# A nanobody against the helical face of YfcL

A phenylalanine on one helix of YfcL, a protein from Neptunomonas, sits where two loops of the starting nanobody meet, surrounded by tyrosines and acidic side chains. All structures and binding outcomes described here are computed predictions, not measurements.

Target sequence: MPKTNGDTLYNWLLQQELQGDDDRRFYSSYLLGHVSLALADTEELPEQFIERLNQGLNDAIPDDKLSEKDIEGIHALLAEGLK

Starting nanobody: QVQLQESGGGLVQAGGSLRLSCAASGSDISIIARGWYRQAPGKQRELVAHSSRSIPPVYADSVKGRFTISRDNAKNTVYLQMNSLKPEDTAVYYCNALLRDSDGDRYHYWGQGTQVTVSS

Computed backbone of the complex, before any changes:
Amino acid sequence: MPKTNGDTLYNWLLQQELQGDDDRRFYSSYLLGHVSLALADTEELPEQFIERLNQGLNDAIPDDKLSEKDIEGIHALLAEGLK
Amino acid sequence: QVQLQESGGGLVQAGGSLRLSCAASGSDISIIARGWYRQAPGKQRELVAHSSRSIPPVYADSVKGRFTISRDNAKNTVYLQMNSLKPEDTAVYYCNALLRDSDGDRYHYWGQGTQVTVSS
């Protein structure tokens, strides 16, 4: 089956979760839950994956009480994974 | 520090069921998220199930409808109920935890893994 950008991102994040410093491993593990949800939510409309992922993150991050540095780190890692 | 201990693995016939447990030991921590992962020989580790307060539970496509993640907060334990098991589910299963301590520091811990073997 063809892979989507979301599937590629998912697999890349799995690798990051095994590597790097504590921040990188934490951010990648946090993102994996959200990426998985966005993939499930956009199964029939894969072009909406990025928008749905960002919506989910924006909704959840305040509830998880992540710092501004953490928010920046999560988004930086996400941008890296989408290249 | 925090330690995660998996239990409940073993050998089971195809079609059978197992319940995995992952107990977190430690004090003064806040759990952000818990997950179950698995790795079969020669394969990449994959996320099987994810549980957090901020999003609904999420499952790998290969286990949807068969596996259920749940939590017992009083025991700091997450469970994976595995039904309708298939030989393809054979793997070492790992739990993880994303935490904040009372100082606001963040941590990511893994358990040591438990073997699940599904025979035909």

Residues are numbered sequentially along each chain, not by an antibody scheme. Every change is to the nanobody, and each mutant is built on and compared with the current lead, initially the starting design.

## The loops around the target's Phe26

Leu99Phe enlarges a CDR3 residue that only grazes the target's Phe26. The mutant ranks worse. The ring makes no better contact, and although nanobody Asn96 gains a hydrogen bond to target Glu17 and His108 reaches target Arg25, these contacts do not explain the decline.

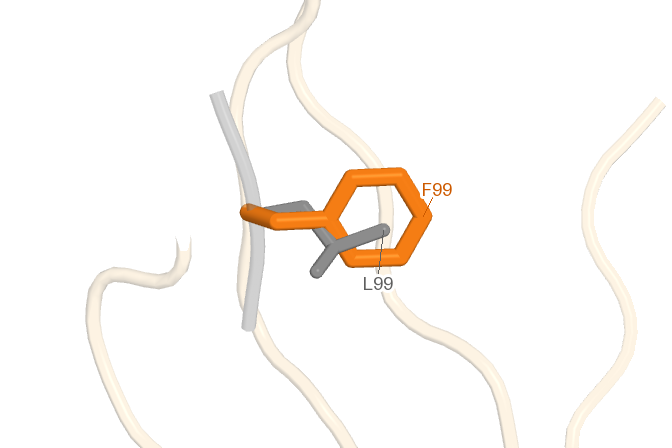
Leu99Phe, with the old side chain gray and the new one orange; target residues, blue in these close-ups, are too distant to appear here. The close-ups each come from a single predicted structure, whose polar contacts are dashed; only those that persist from model to model count as bonds in the text.

The next mutant combines Ser54Tyr, Val58Thr and Arg106His. In CDR2, Ser54 touches target Ala60 and hydrogen-bonds to Asp64, while Val58 rests on target Ser36 and Leu37. In CDR3, Arg106 lies against the target's Phe26 and Tyr27 and forms salt bridges with its Asp23 and Asp70. The combination ranks far worse, with no reliable predicted pose. Losing the positive charge is a plausible cause, but any of the three changes could contribute.

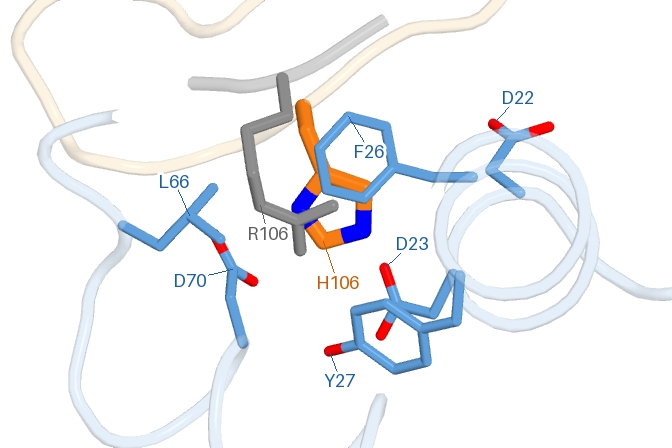
Arg106His beside target Asp23, Phe26, Tyr27 and Asp70.

Arg106Glu alters the same salt-bridging residue, together with Ile32Leu and Arg100Leu. Ile32, in CDR1, contacts target Phe26, Tyr30 and Asp64, and Arg100 hydrogen-bonds to the backbone of target Lys65. This mutant also ranks far worse and finds no convincing placement. Glutamate between two aspartates should be repelled, though its effect is not isolated.

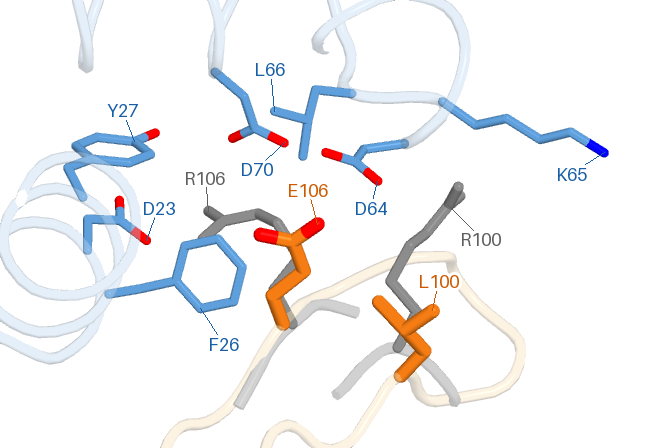
Arg106Glu and Arg100Leu laid onto the earlier design's pose, near target Asp23, Lys65 and Asp70.

Ile32Phe, Ala33Ser and His108Ser come together. Ile32 covers the target's aromatic pair, Ala33 has no steady contact, and CDR3's His108 lies against target Glu17 and Phe26. The result ranks far worse, and the pose is uncertain. Crowding at 32 or lost bulk at 108 could be responsible.

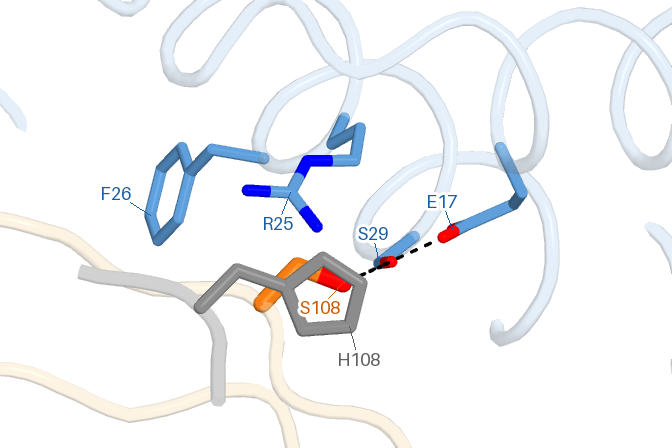
His108Ser among target Glu17, Arg25, Phe26 and Ser29.

## The central helix

His50Asn replaces a CDR2 ring that lies over target Gly33. Alone, it ranks far worse, leaving no dependable pose. Glycine leaves a shallow hollow on a helix, which histidine probably covers better than the smaller asparagine.

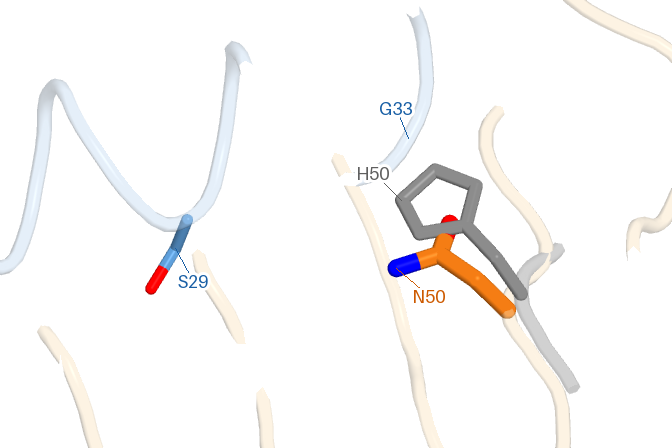
His50Asn near target Ser29 and Gly33.

Leu98Ile rearranges a CDR3 side chain nestled against target Phe26, Ser29 and Tyr30. It ranks far worse, and the complex cannot be modelled with confidence. Since size and hydrophobicity are conserved, shape is the likely issue: isoleucine branches closer to the backbone.

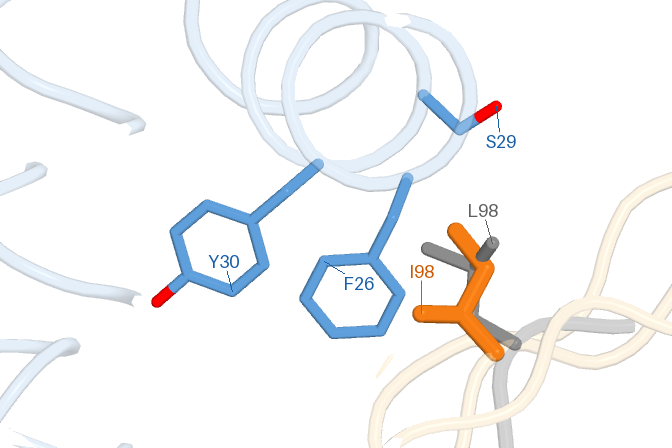
Leu98Ile with target Phe26, Ser29 and Tyr30.

His108Ser now appears alone, removing the ring from target Glu17 and Phe26. The mutant ranks far worse, again without a trustworthy pose. Serine is probably too short to fill this space, and this change would suffice to explain the earlier triple mutant containing it.

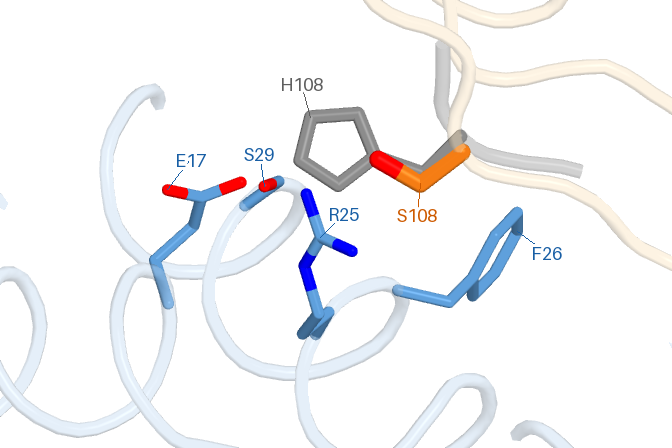
His108Ser beside target Glu17, Arg25, Phe26 and Ser29.

## CDR1 and the target's Lys65 loop

Ser30Tyr enlarges a CDR1 residue with no steady target contact. It ranks better and becomes the current lead. The new ring rests on target Lys65, whose hydrocarbon stem probably offers useful nonpolar surface. Elsewhere, nanobody His108 gains a hydrogen bond to the backbone of target Arg25, while Leu47 loses its packing against target Tyr10.

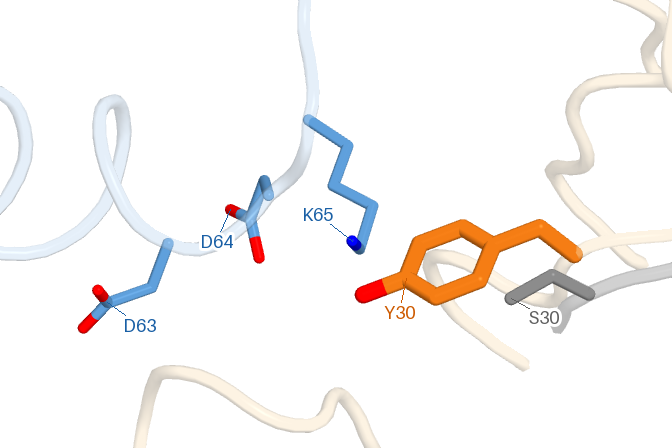
Ser30Tyr near target Asp63, Asp64 and Lys65.

Ile32Phe, on its own, puts a ring where isoleucine touches target Phe26, Tyr30 and Asp64. This ranks worse. Phenylalanine keeps the target's Phe26 and Asp64 but trades its Tyr30 for Leu66, suggesting that the ring fits less well against the aromatic pair.

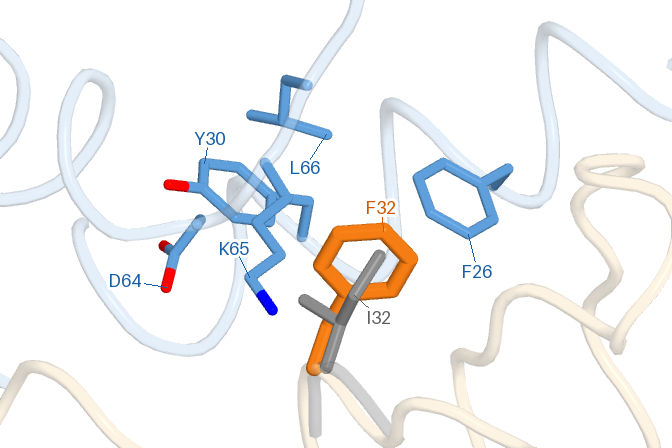
Ile32Phe with target Phe26, Tyr30, Asp64 and Leu66.

## The base of CDR3

His108Leu replaces the ring contacting target Glu17, Phe26 and the Arg25 backbone. The mutant ranks better and takes over as the current lead. Leucine settles against target Arg25 and Ser29, and framework Tyr37 gains packing on target Leu14 and Leu32, although nanobody Asn96 loses its hydrogen bond to target Ser29. Improved nonpolar fit seems to outweigh the lost hydrogen bonds.

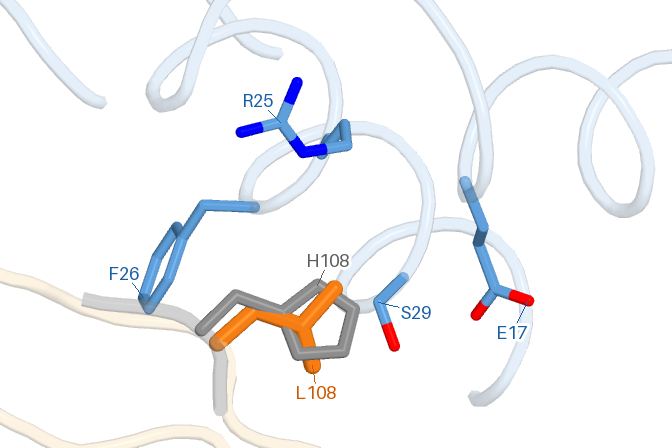
His108Leu among target Glu17, Arg25, Phe26 and Ser29.

Leu108Ser shortens the side chain now touching target Arg25 and Ser29. It ranks far worse. Serine merely brushes target Phe26 and Ser29, and nanobody Tyr37 loses both leucine contacts. The histidine, leucine and serine variants together suggest a need for bulk here, preferably nonpolar.

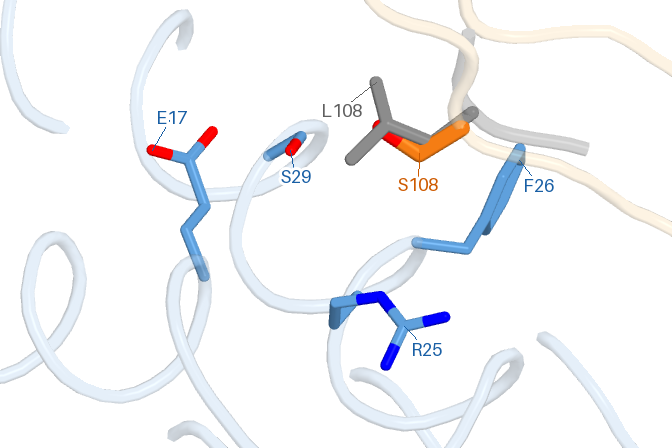
Leu108Ser near target Glu17, Arg25, Phe26 and Ser29.

Arg53Ser, Arg106Tyr and Tyr107Asn form the next mutant. Arg53, in CDR2, has no steady contact at this stage, and Tyr107 only skims target Phe26. Arg106 bridges target Asp23 and Asp70 and hydrogen-bonds to Tyr27, though it lies near the target's positive Lys69. The trio ranks far worse, with no credible pose. Lost salt bridges are again a likely but unisolated cause.

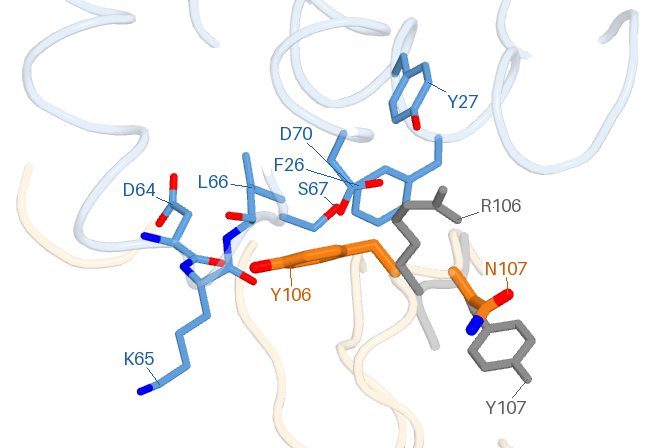
Arg106Tyr and Tyr107Asn laid onto the earlier design's pose, near target Phe26, Tyr27 and Asp70.

## Nonpolar contacts along the helix

Ile55Leu alters a CDR2 residue lying on target His34 and Leu37. The mutant ranks about the same and is not carried forward. Leucine keeps both contacts, and nanobody Pro56 also reaches target Leu37, so this patch appears to accept either shape.

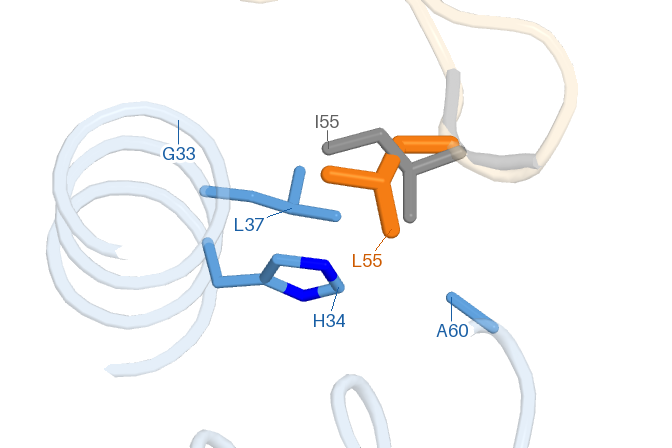
Ile55Leu beside target Gly33, His34, Leu37 and Ala60.

Leu98Thr places a smaller, polar residue where leucine meets target Phe26, Ser29 and Tyr30. It ranks far worse. Of these contacts only Phe26 survives, and framework Tyr37 and Leu47 both lose target Leu32. Threonine, like isoleucine, branches at its beta carbon, so both may lack leucine's reach.

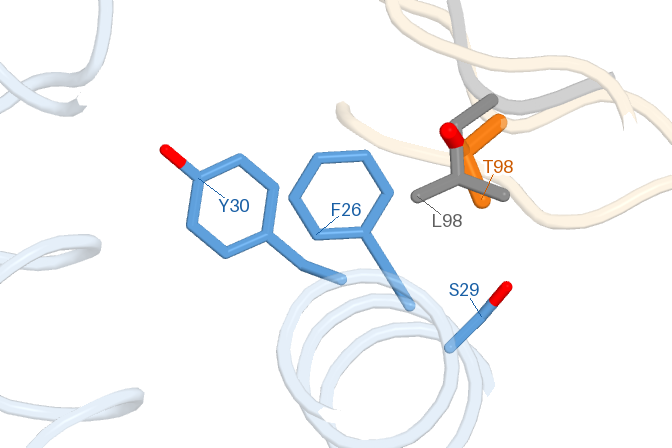
Leu98Thr with target Phe26, Ser29 and Tyr30.

## The aromatic patch and its charged rim

Tyr30Ile, Arg100Phe and Arg106Lys change together. Nanobody Tyr30 and Arg100 both lean on target Lys65 and hydrogen-bond to the target backbone, at Asp63 and Lys65 respectively, while Arg106 spans target Asp23 and Asp70. The mutant ranks better, becoming the current lead. Ile30 retains target Lys65, Phe100 touches both that lysine and Phe26, and Lys106 preserves both salt bridges. Nanobody Tyr107, Leu108 and Trp110 gain contacts with target Asp22, Glu17 and Leu18, respectively. Added nonpolar packing with the charge pairing intact may explain the gain, but no single change can be credited.

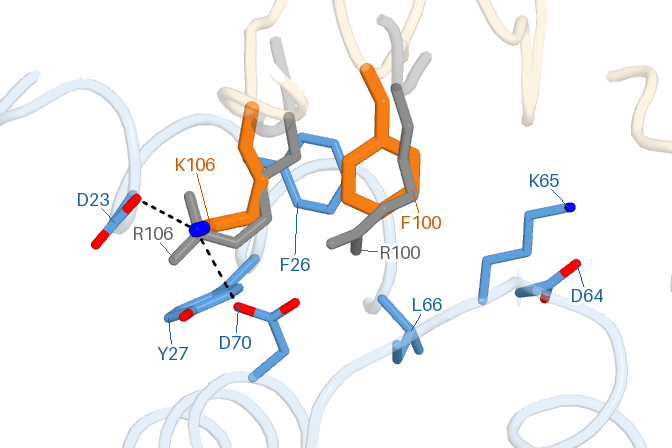
Arg106Lys and Arg100Phe near target Asp23, Phe26, Lys65 and Asp70.

Ile32Leu, now alone, alters the side chain resting on target Phe26 and Tyr30. Its ranking is essentially unchanged, and isoleucine stays. Leucine holds both contacts, suggesting that either aliphatic shape suits this spot.

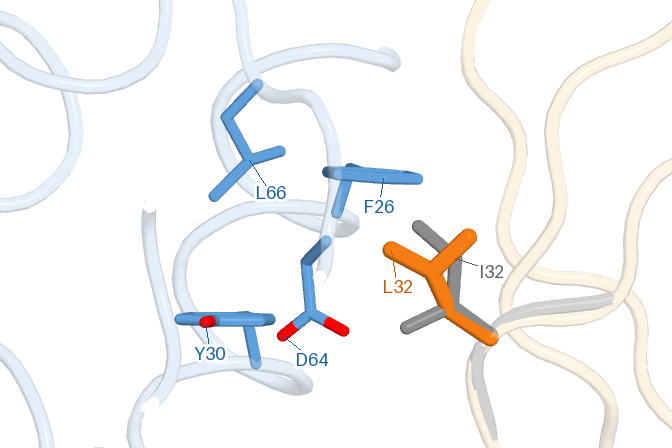
Ile32Leu with target Phe26, Tyr30, Asp64 and Leu66.

Another mutant joins Arg53Lys, Ile55Leu and Leu99Gln. Arg53 now forms a salt bridge with target Asp64 and a hydrogen bond to the Asp63 backbone. Ile55 touches target His34 and Leu37, and Leu99 grazes target Phe26. This combination ranks far worse. Lys53 has no steady contact, whereas Leu55 and Gln99 keep their predecessors' contacts. Ile55Leu was neutral earlier, so suspicion falls on the lost arginine interactions, although Leu99Gln cannot be excluded.

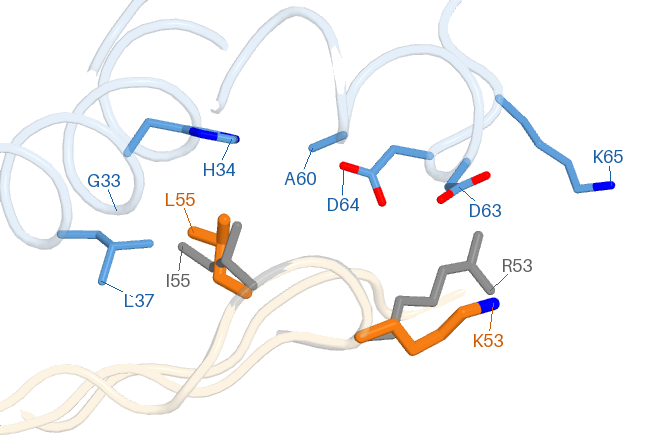
Ile55Leu and Arg53Lys near target His34, Leu37, Asp63 and Asp64.

## What the target asks of a binder

The best design overall carries Ser30Ile, Arg100Phe, Arg106Lys and His108Leu. It ranks far better than the start, with a confidently predicted interface.

Final nanobody: QVQLQESGGGLVQAGGSLRLSCAASGSDIIIIARGWYRQAPGKQRELVAHSSRSIPPVYADSVKGRFTISRDNAKNTVYLQMNSLKPEDTAVYYCNALLFDSDGDKYLYWGQGTQVTVSS

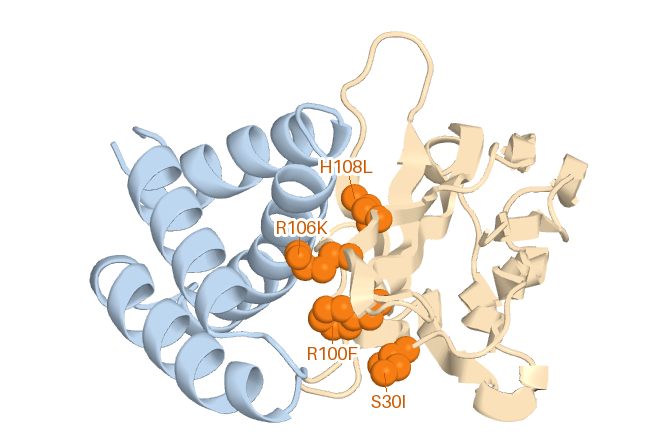
The final complex, with the target pale blue, the nanobody pale orange and side chains differing from the start as orange spheres.

The predictions favor nonpolar cover for the target's Phe26 helix: leucine at nanobody positions 98 and 108, isoleucine or leucine at 32 and 55, and histidine retained at 50. Beside target Lys65, they favor a substantial side chain at nanobody position 30 and, on evidence from a combined mutant, phenylalanine at 100. Framework Tyr37, Arg45, Leu47 and Trp110 complete the modelled interface but were never varied.

The acidic rim appears to want positive partners: lysine or arginine at nanobody position 106 for target Asp23 and Asp70, and probably arginine at 53 for target Asp64. Both preferences rest on combined changes. In the nanobody, the predictions argue against serine at 108, beta-branching at 98, asparagine at 50, and phenylalanine at 32 or 99.